The target was an archaeal SpoVT-AbrB domain-containing protein, possibly just one domain of it.

Target sequence: MKGLKCVKCGKTAKPARLRLEGAVVAGWRCACGEEYLDTEAVEQLLAIRKLASEDLNAKITRQGNSFAVRLPMTVFKAFGLRDKEKLMISIDASNPKAFTLTLPR

Starting nanobody (both chains numbered sequentially): QVQLQESGGGLVQSGGSLRLSCAASRNNIKYHLMGWYRQAPGNQRELVASILSDGNAKYVDSVKGRFTISRDIAENTVYLQMNSLNPEDTAVYYCKGLARLPNGYVAYWGKGTQVTVSS

The predicted pose of the binder on its target:
Amino acid sequence: MKGLKCVKCGKTAKPARLRLEGAVVAGWRCACGEEYLDTEAVEQLLAIRKLASEDLNAKITRQGNSFAVRLPMTVFKAFGLRDKEKLMISIDASNPKAFTLTLPR
Amino acid sequence: QVQLQESGGGLVQSGGSLRLSCAASRNNIKYHLMGWYRQAPGNQRELVASILSDGNAKYVDSVKGRFTISRDIAENTVYLQMNSLNPEDTAVYYCKGLARLPNGYVAYWGKGTQVTVSS
């Protein structure tokens, strides 16, 4: 990621990993103390934050010898999912009513 | 440079109420993510409540039902109404804004206001 010209002092701010509301987001930090958060990263975090306040549901549909879970399009867009993308499935045996889908990238 | 000024802190008895204000002097808060954070001695600064540019408010579980974040766009001010206060709410409360610039988002903070809840 390239440096960013600091609006305050004119120096080049260097790439950094910054925190916003408990998440780590890409950005830049200038020697003068200014911090800039990457626009796309912030917009994604805000979209996800808004979804977390909603009651989301998905239906399971049988497809041959397997099942599909139909995700809402808003979830698909907020997480930047792609068609035919693989997700990692995590199982916690101590929690038999839940499993986690993780985007490996 | 963005400047936020908090006010309304003080000493209050358990069960009491306070209303914090955060006046912005340079940025139009209408378009920003605004929030309140708090820091008790020996702890990290933690989110309390925040409000999106469309008015959607979020709260941490420990304050839900007791605290309300709101804003007055005409006065360019964010509020935190704190009801049913208890000693665990004692902290310095900070206002924060997140402004969108052409080359990224910039966070800006106030100086903080002390809230002390006595038992």
């Amino acid at each position: 990621m390239k440096g960013l010209k600091c609006v305050k002092c004119g120096k080049t701010a260097k790439p950094a990993r910054l925190r916003l509301e408990g998440a780590v987001v890409a950005g830049w930090r200038c020697a003068c103390g200014e911090e800039y958060l990457d626009t796309e990263a912030v917009e994604q975090l805000l979209a996800i934050r808004k979804l977390a306040s909603e009651d989301l549901n998905a239906k399971i549909t049988r497809q041959g010898n397997s099942f599909a879970v139909r995700l809402p399009m808003t979830v698909f867009k907020a997480f930047g999912l792609r068609d035919k993308e693989k997700l990692m499935i995590s199982i916690d045996a101590s929690n038999p009513k839940a499993f986690t889908l993780t985007l490996p990238r | 440079q963005v400047q936020l000024q908090e006010s309304g802190g003080g000493l209050v008895q358990s069960g009491g109420s306070l209303r914090l204000s955060c006046a912005a002097s340079r940025n139009n808060i209408k378009y920003h993510l605004m929030g309140w954070y708090r820091q008790a001695p020996g702890n990290q600064r933690e989110l309390v409540a925040s409000i999106l540019s469309d008015g959607n408010a979020k709260y941490v579980d420990s304050v839900k039902g007791r605290f309300t974040i709101s804003r007055d766009i005409a006065e360019n001010t964010v509020y935190l109404q704190m009801n049913s206060l208890n000693p665990e709410d004692t902290a310095v409360y900070y206002c924060k804004g997140l402004a969108r610039l052409p080359n990224g988002y910039v966070a800006y903070w106030g100086k903080g206001t002390q809230v002390t809840v006595s038992s």

All structures and changes in binding described here were computational predictions, and none was checked by measurement.

## Trial 1: N56->Y

N56->Y versus the parent sequence was a tie in predicted binding. In the binder's CDR2, N56 only grazed the target's helical residues R49 and S53. Tyrosine packed against A52 and S53 and made a backbone hydrogen bond to R49, but the extra contact brought no clear benefit, so N56 stayed.

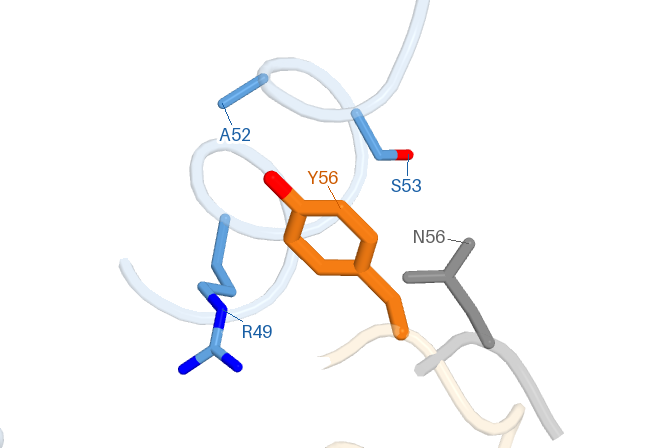
N56->Y near target R49, A52 and S53, with the old side chain gray, the new one orange and target residues blue. Here and below, any dashes link polar atoms that lie close in one sampled model; the text follows the consensus of the predictions, so the two can differ.

## Trial 2: N56->S

Swapped into the parent sequence, N56->S severely impaired predicted binding and was dropped. No reliable binding pose emerged. Asparagine's light touch on target R49 and S53 did not explain such a loss, especially since tyrosine had been tolerated.

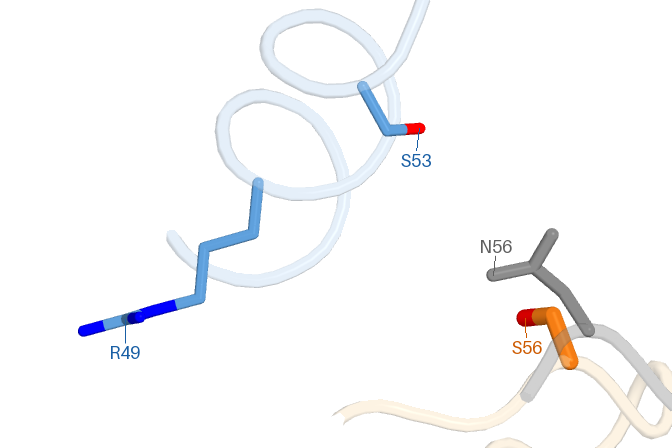
N56->S beside target R49 and S53.

## Trial 3: S50->K

Applied to the parent sequence, S50->K strongly disfavored binding in the model. The binder's S50, in CDR2, had hydrogen-bonded to target E21 and R49, whereas the lysine variant could not be placed with confidence. Lysine might seem a good partner for E21, but it was probably too long here and brought positive charge close to R49. S50 stayed.

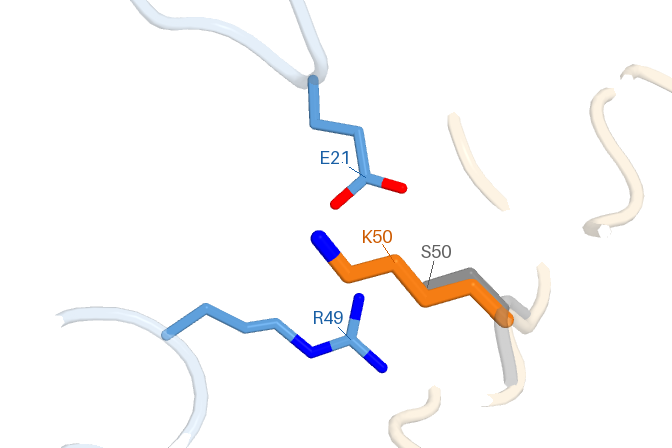
S50->K laid onto the parent pose, with target E21 and R49.

## Trial 4: Y105->L

The Y105->L variant had far lower predicted affinity than the parent sequence. In the binder's CDR3, Y105 paired its backbone with target L37, lay against the helical residues T39, V42 and E43, and hydrogen-bonded to E43. Leucine gave no dependable pose and was discarded. A branched aliphatic side chain apparently could not replace the broad, flat ring.

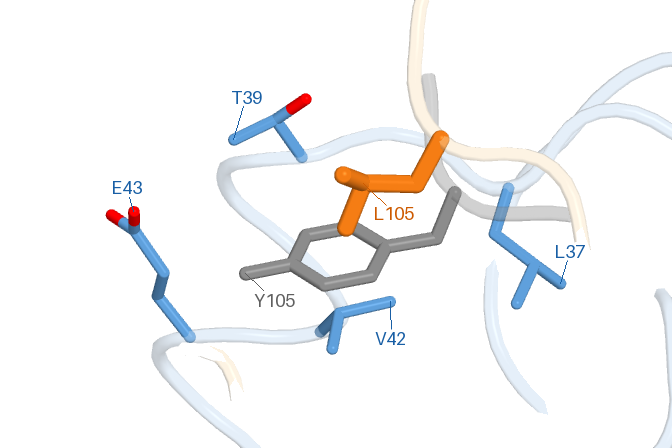
Y105->L among target L37, T39, V42 and E43.

## Trial 5: L98->F

Between L98->F and the parent sequence, the predicted advantage went heavily to the parent. The binder's L98, in CDR3, had rested against L20 on a target strand, and phenylalanine left the docking uncertain. Both side chains are hydrophobic, so the larger, stiffer ring may simply not have fit. L98 stayed.

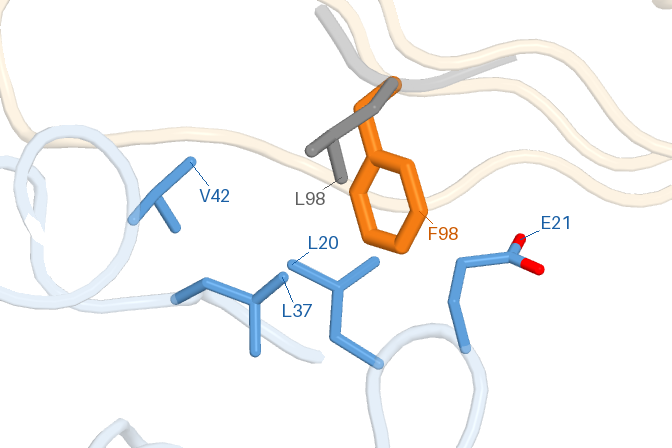
L98->F with target L20, E21, L37 and V42.

## Trial 6: I29->V

Introducing I29->V left predicted binding essentially unaltered. Neither side chain at this CDR1 position touched the target consistently. Binder L33 and L52 picked up contacts with target E21 and K50, respectively, without a clear gain, and the mutation was not kept.

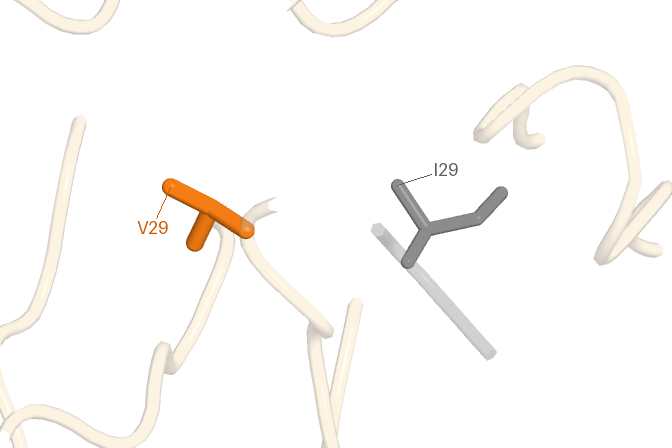
I29->V, with the old binder laid onto the new pose and no target residue close enough to draw.

## Trial 7: V106->L

Applied to the parent sequence, V106->L was predicted to favor binding. Both side chains at this CDR3 position packed against Y36 on a target strand, but the binder's neighboring A107 now formed a backbone-to-backbone hydrogen bond with target E35. Leucine may have helped the loop lie along that strand. This variant became the parent sequence.

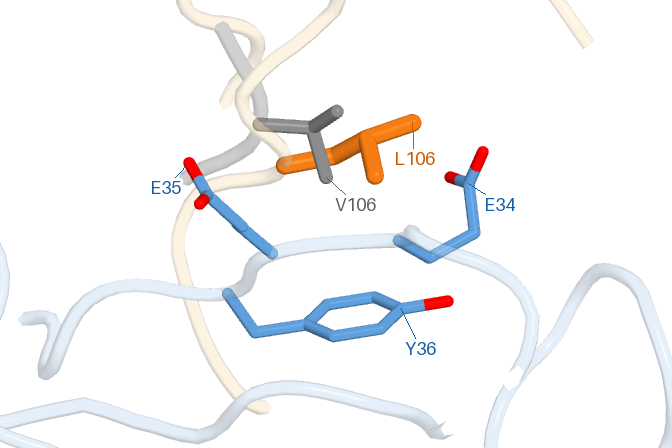
V106->L beside target E34, E35 and Y36.

## Trial 8: N56->S, Y105->S, L106->N

With N56->S, Y105->S and L106->N together, predicted affinity fell far below that of the parent sequence. In the parent, N56 made a backbone hydrogen bond to target R49, Y105 covered T39, V42 and E43, and L106 met Y36. The variant had no credible pose and was dropped. Losing two large nonpolar surfaces probably hurt, but N56->S had already been damaging alone, so the blame could not be divided.

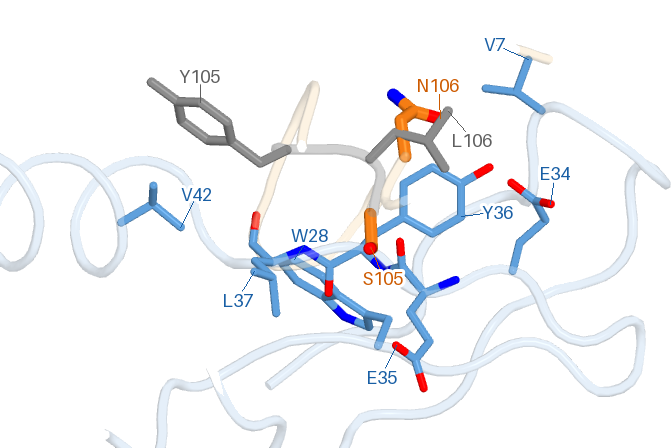
Y105->S and L106->N laid onto the parent pose, near target E35, Y36, L37 and V42.

## Trial 9: L106->F

L106->F versus the parent sequence came out far behind in predicted binding. Phenylalanine kept leucine's contact with target Y36 and also reached E34, so lost packing was not the explanation. A bulky ring beside that carboxylate may have been a poor fit. L106 stayed.

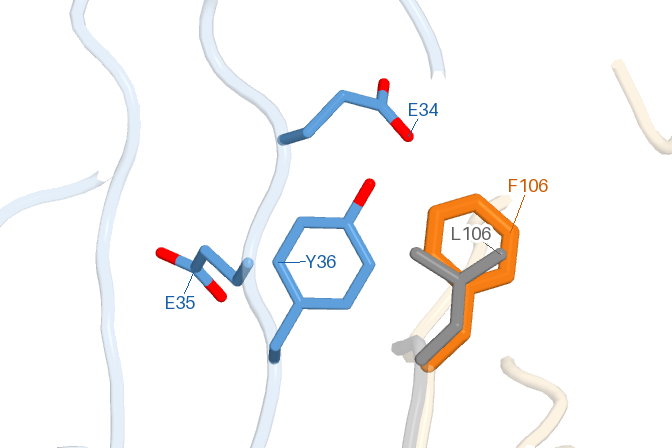
L106->F against target E34, E35 and Y36.

## Trial 10: N56->D

Swapped into the parent sequence, N56->D made no real difference to predicted binding. Aspartate kept the backbone hydrogen bond to target R49 and added a salt bridge with it. The cost of stripping water from the charges may have canceled the attraction, and N56 was retained.

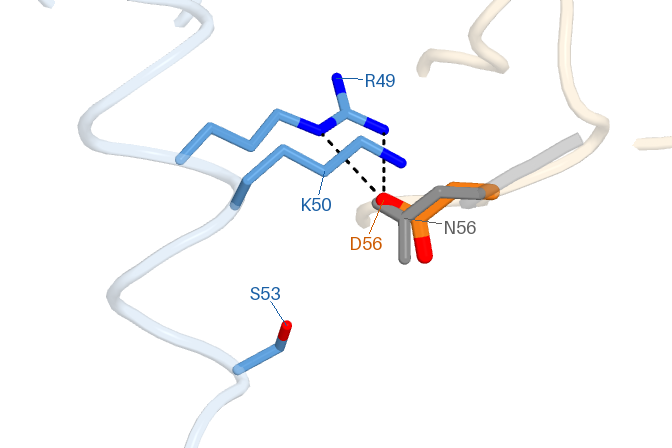
N56->D near target R49, K50 and S53.

## Trial 11: G104->A

G104->A favored binding in the model. This CDR3 residue kept its backbone hydrogen bond to target T39, and the new methyl group packed against Y36, although binder N103 lost contact with target L4. Alanine plausibly filled a small gap and made the loop less flexible. It joined L106 in the new parent sequence.

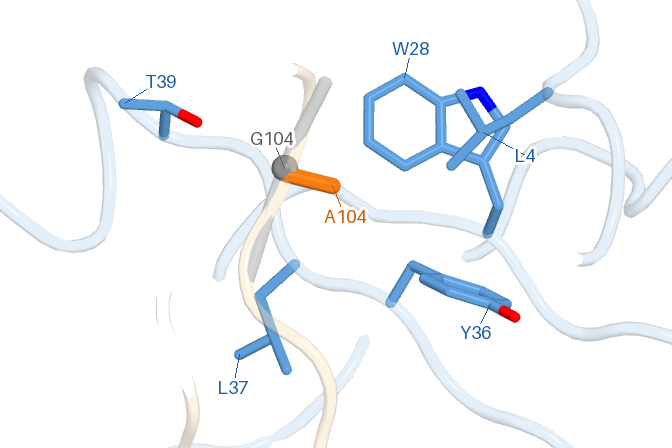
G104->A with target L4, W28, Y36, L37 and T39.

## Trial 12: L106->V

The L106->V reversion had a predicted affinity similar to that of the parent sequence. Valine still touched target Y36, while binder S50 lost its backbone hydrogen bond to target R49. Leucine's earlier edge was no longer evident, perhaps because A104 now shared the packing on Y36. L106 remained for the next trial.

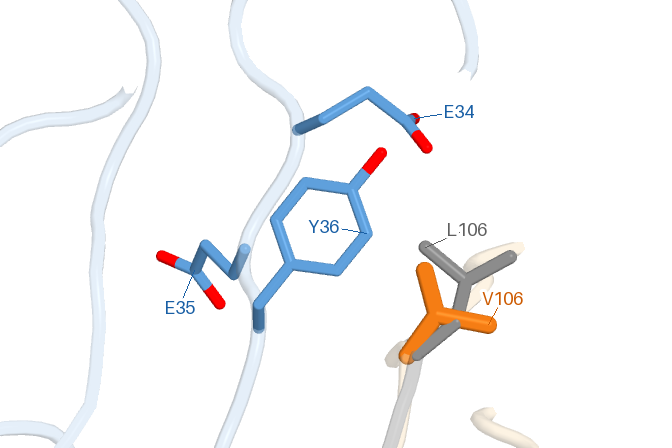
L106->V beside target E34, E35 and Y36.

## Trial 13: L52->D

L52->D versus the parent sequence gave a large predicted advantage to the parent. The binder's L52, in CDR2, had packed against target R49, and aspartate yielded no trustworthy pose despite the positive charges nearby. Arginine also has a nonpolar stem, and covering it may have mattered more than matching its charge. L52 stayed.

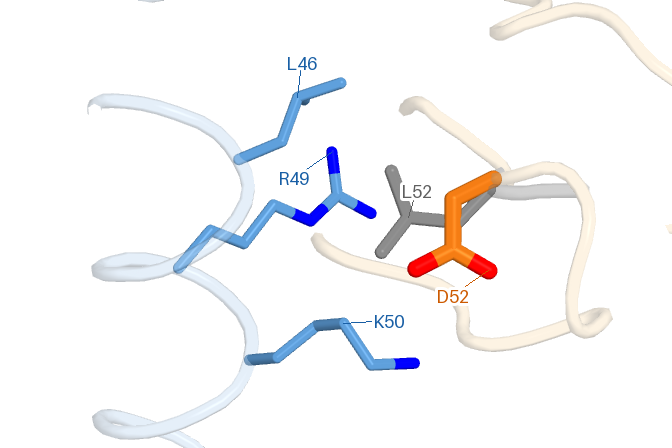
L52->D laid onto the parent pose, with target L46, R49 and K50.

## Trial 14: S50->N, Y105->L, L106->I

Combining S50->N, Y105->L and L106->I sharply impaired predicted binding. The mutations touched the binder's hydrogen bonds to target E21 and R49, its ring on the target helix and its contact with Y36, and no convincing complex formed in the model. Y105->L had been very costly alone, so little could be learned about the other two. None was kept.

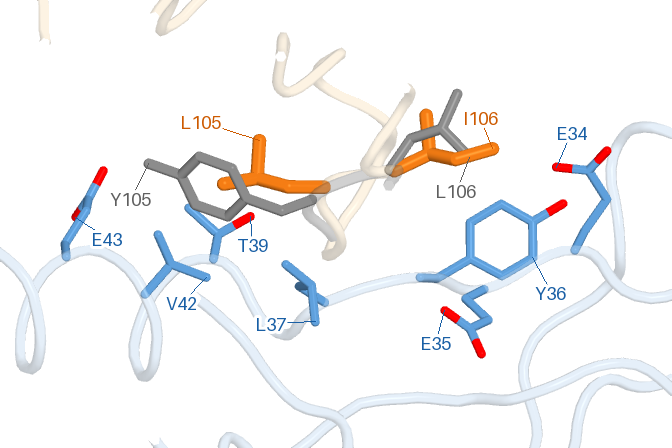
Y105->L and L106->I along target Y36, L37, T39, V42 and E43.

## Trial 15: S50->T, A104->L, Y105->D

Applied together, S50->T, A104->L and Y105->D strongly disfavored predicted binding and were discarded. The pose became too uncertain to read contacts from. Threonine added a branch near target E21 and R49, leucine may have crowded Y36, and aspartate replaced the ring with a negative charge near E43. Any of these could have contributed.

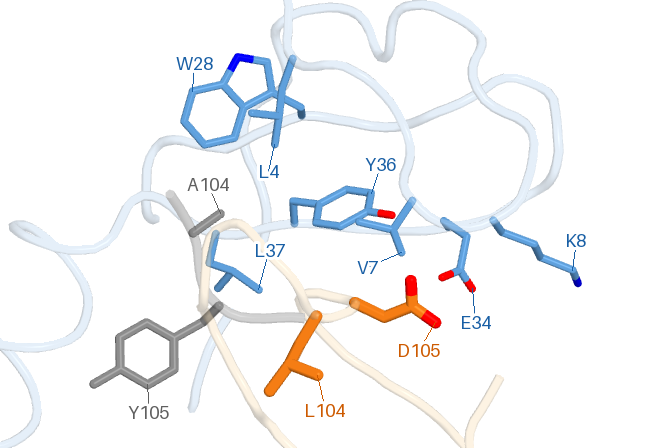
Y105->D and A104->L laid onto the parent pose, near target L4, W28, Y36 and L37.

## Trial 16: S50->N, Y105->W, A107->Y

The variant carrying S50->N, Y105->W and A107->Y had lower predicted affinity than the parent sequence, and its pose shifted. W105 kept tyrosine's packing and backbone pairing but lacked the hydrogen bond to target E43. Y107 kept alanine's backbone bond to target E35, packed against L20, E35 and L37, and hydrogen-bonded to the R19 backbone.

Meanwhile, N50 made no lasting contact, binder L52 and N56 let go of target R49, and framework L47 left target E21. Those losses may have outweighed the new packing, though no single mutation could be blamed. The parent sequence was unchanged.

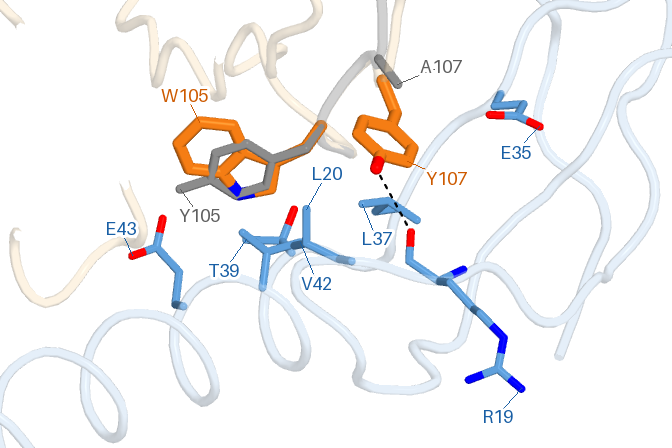
Y105->W and A107->Y with target R19, L20, E35, L37, T39, V42 and E43.

## Trial 17: Y105->S

Y105->S lost to the parent sequence by a wide margin in predicted binding and was dropped. No well-defined pose remained. Serine offered a hydroxyl but almost none of tyrosine's surface for covering target T39, V42 and E43, which again suggested that the ring mattered.

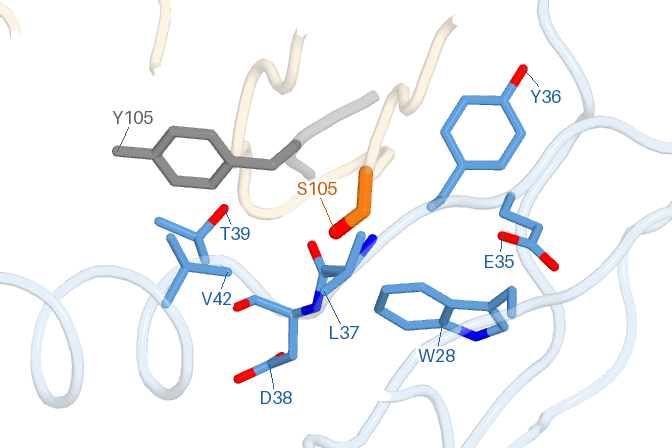
Y105->S laid onto the parent pose, near target Y36, L37, T39 and V42.

## Trial 18: H32->D, R100->K, L106->V

Swapped in together, H32->D, R100->K and L106->V boosted predicted binding. In CDR1, H32 had made no consistent contact, and D32 only brushed target L46. In CDR3, K100 preserved arginine's salt bridge with target E43 and V106 still met Y36, while A107 lost its backbone bond to target E35.

These contacts did not explain the gain. L106->V alone had been neutral, which pointed toward the other two mutations or the combination. All three entered the parent sequence.

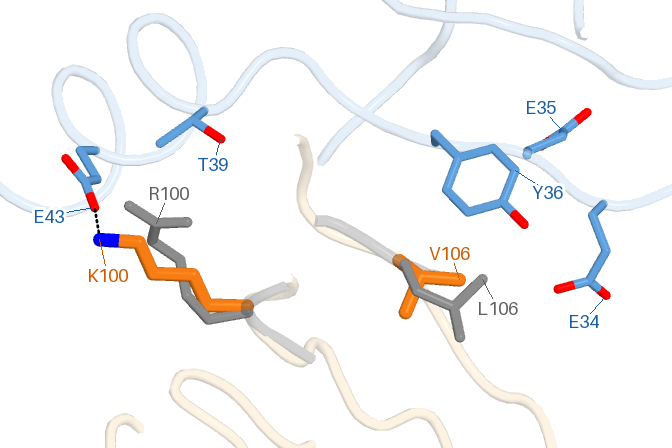
L106->V and R100->K with target E34, E35, Y36, T39 and E43.

## Trial 19: Y105->F

Applied to the parent sequence, Y105->F was predicted to be binding-neutral. Phenylalanine lost the hydrogen bond to target E43 but kept the backbone pairing with L37 and the packing on T39, V42 and E43. The hydroxyl therefore seemed dispensable as long as the ring remained. Y105 was retained.

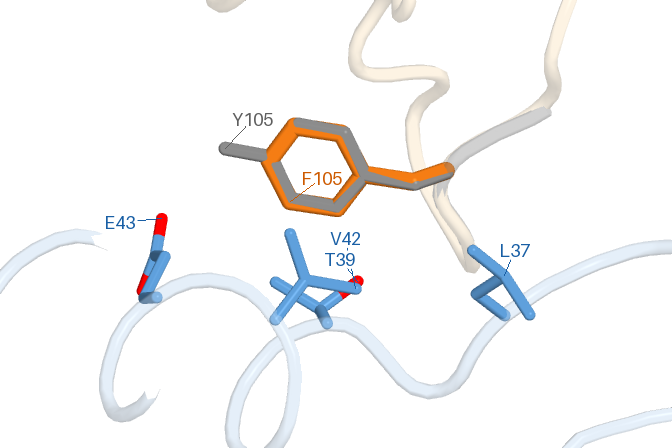
Y105->F among target L37, T39, V42 and E43.

## The final design and what the target favored

The best design overall came from trial 18. It differed from the start by H32->D, R100->K and G104->A, with position 106 back at valine. Its modelled interface was confident, and its predicted binding was far better than that of the start.

Final nanobody: QVQLQESGGGLVQSGGSLRLSCAASRNNIKYDLMGWYRQAPGNQRELVASILSDGNAKYVDSVKGRFTISRDIAENTVYLQMNSLNPEDTAVYYCKGLAKLPNAYVAYWGKGTQVTVSS

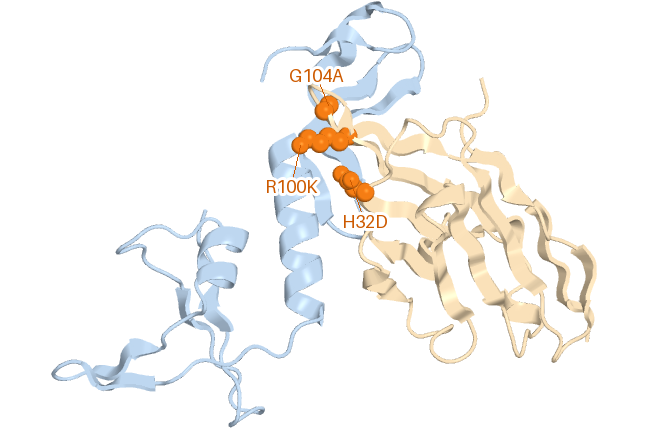
The final complex, with the target pale blue, the binder pale orange and the side chains that differ from the start as orange spheres.

In CDR3, the predictions favored an aromatic ring at binder position 105, tyrosine or phenylalanine, covering target T39, V42 and E43 while its backbone paired with L37. Target Y36 was best served by modest hydrophobic side chains: alanine at binder 104 and valine or leucine at 106. Leucine at binder 98 suited target L20, and a positive residue at binder 100 paired with target E43.

Around target E21 and R49, the predictions favored a small hydrogen-bonding serine at binder 50 and a nonpolar leucine at 52, with binder L47 and K58 also in contact. Binder 56 accepted asparagine, aspartate or tyrosine. Aspartate at 32 and lysine at 100 were supported only as part of a combination.

The predictions argued against leucine or serine at binder 105, phenylalanine at 98 or 106, lysine at 50, aspartate at 52 and serine at 56. Keeping close-fitting side chains generally fared better than adding bulk or placing a charge just because an opposite one lay nearby.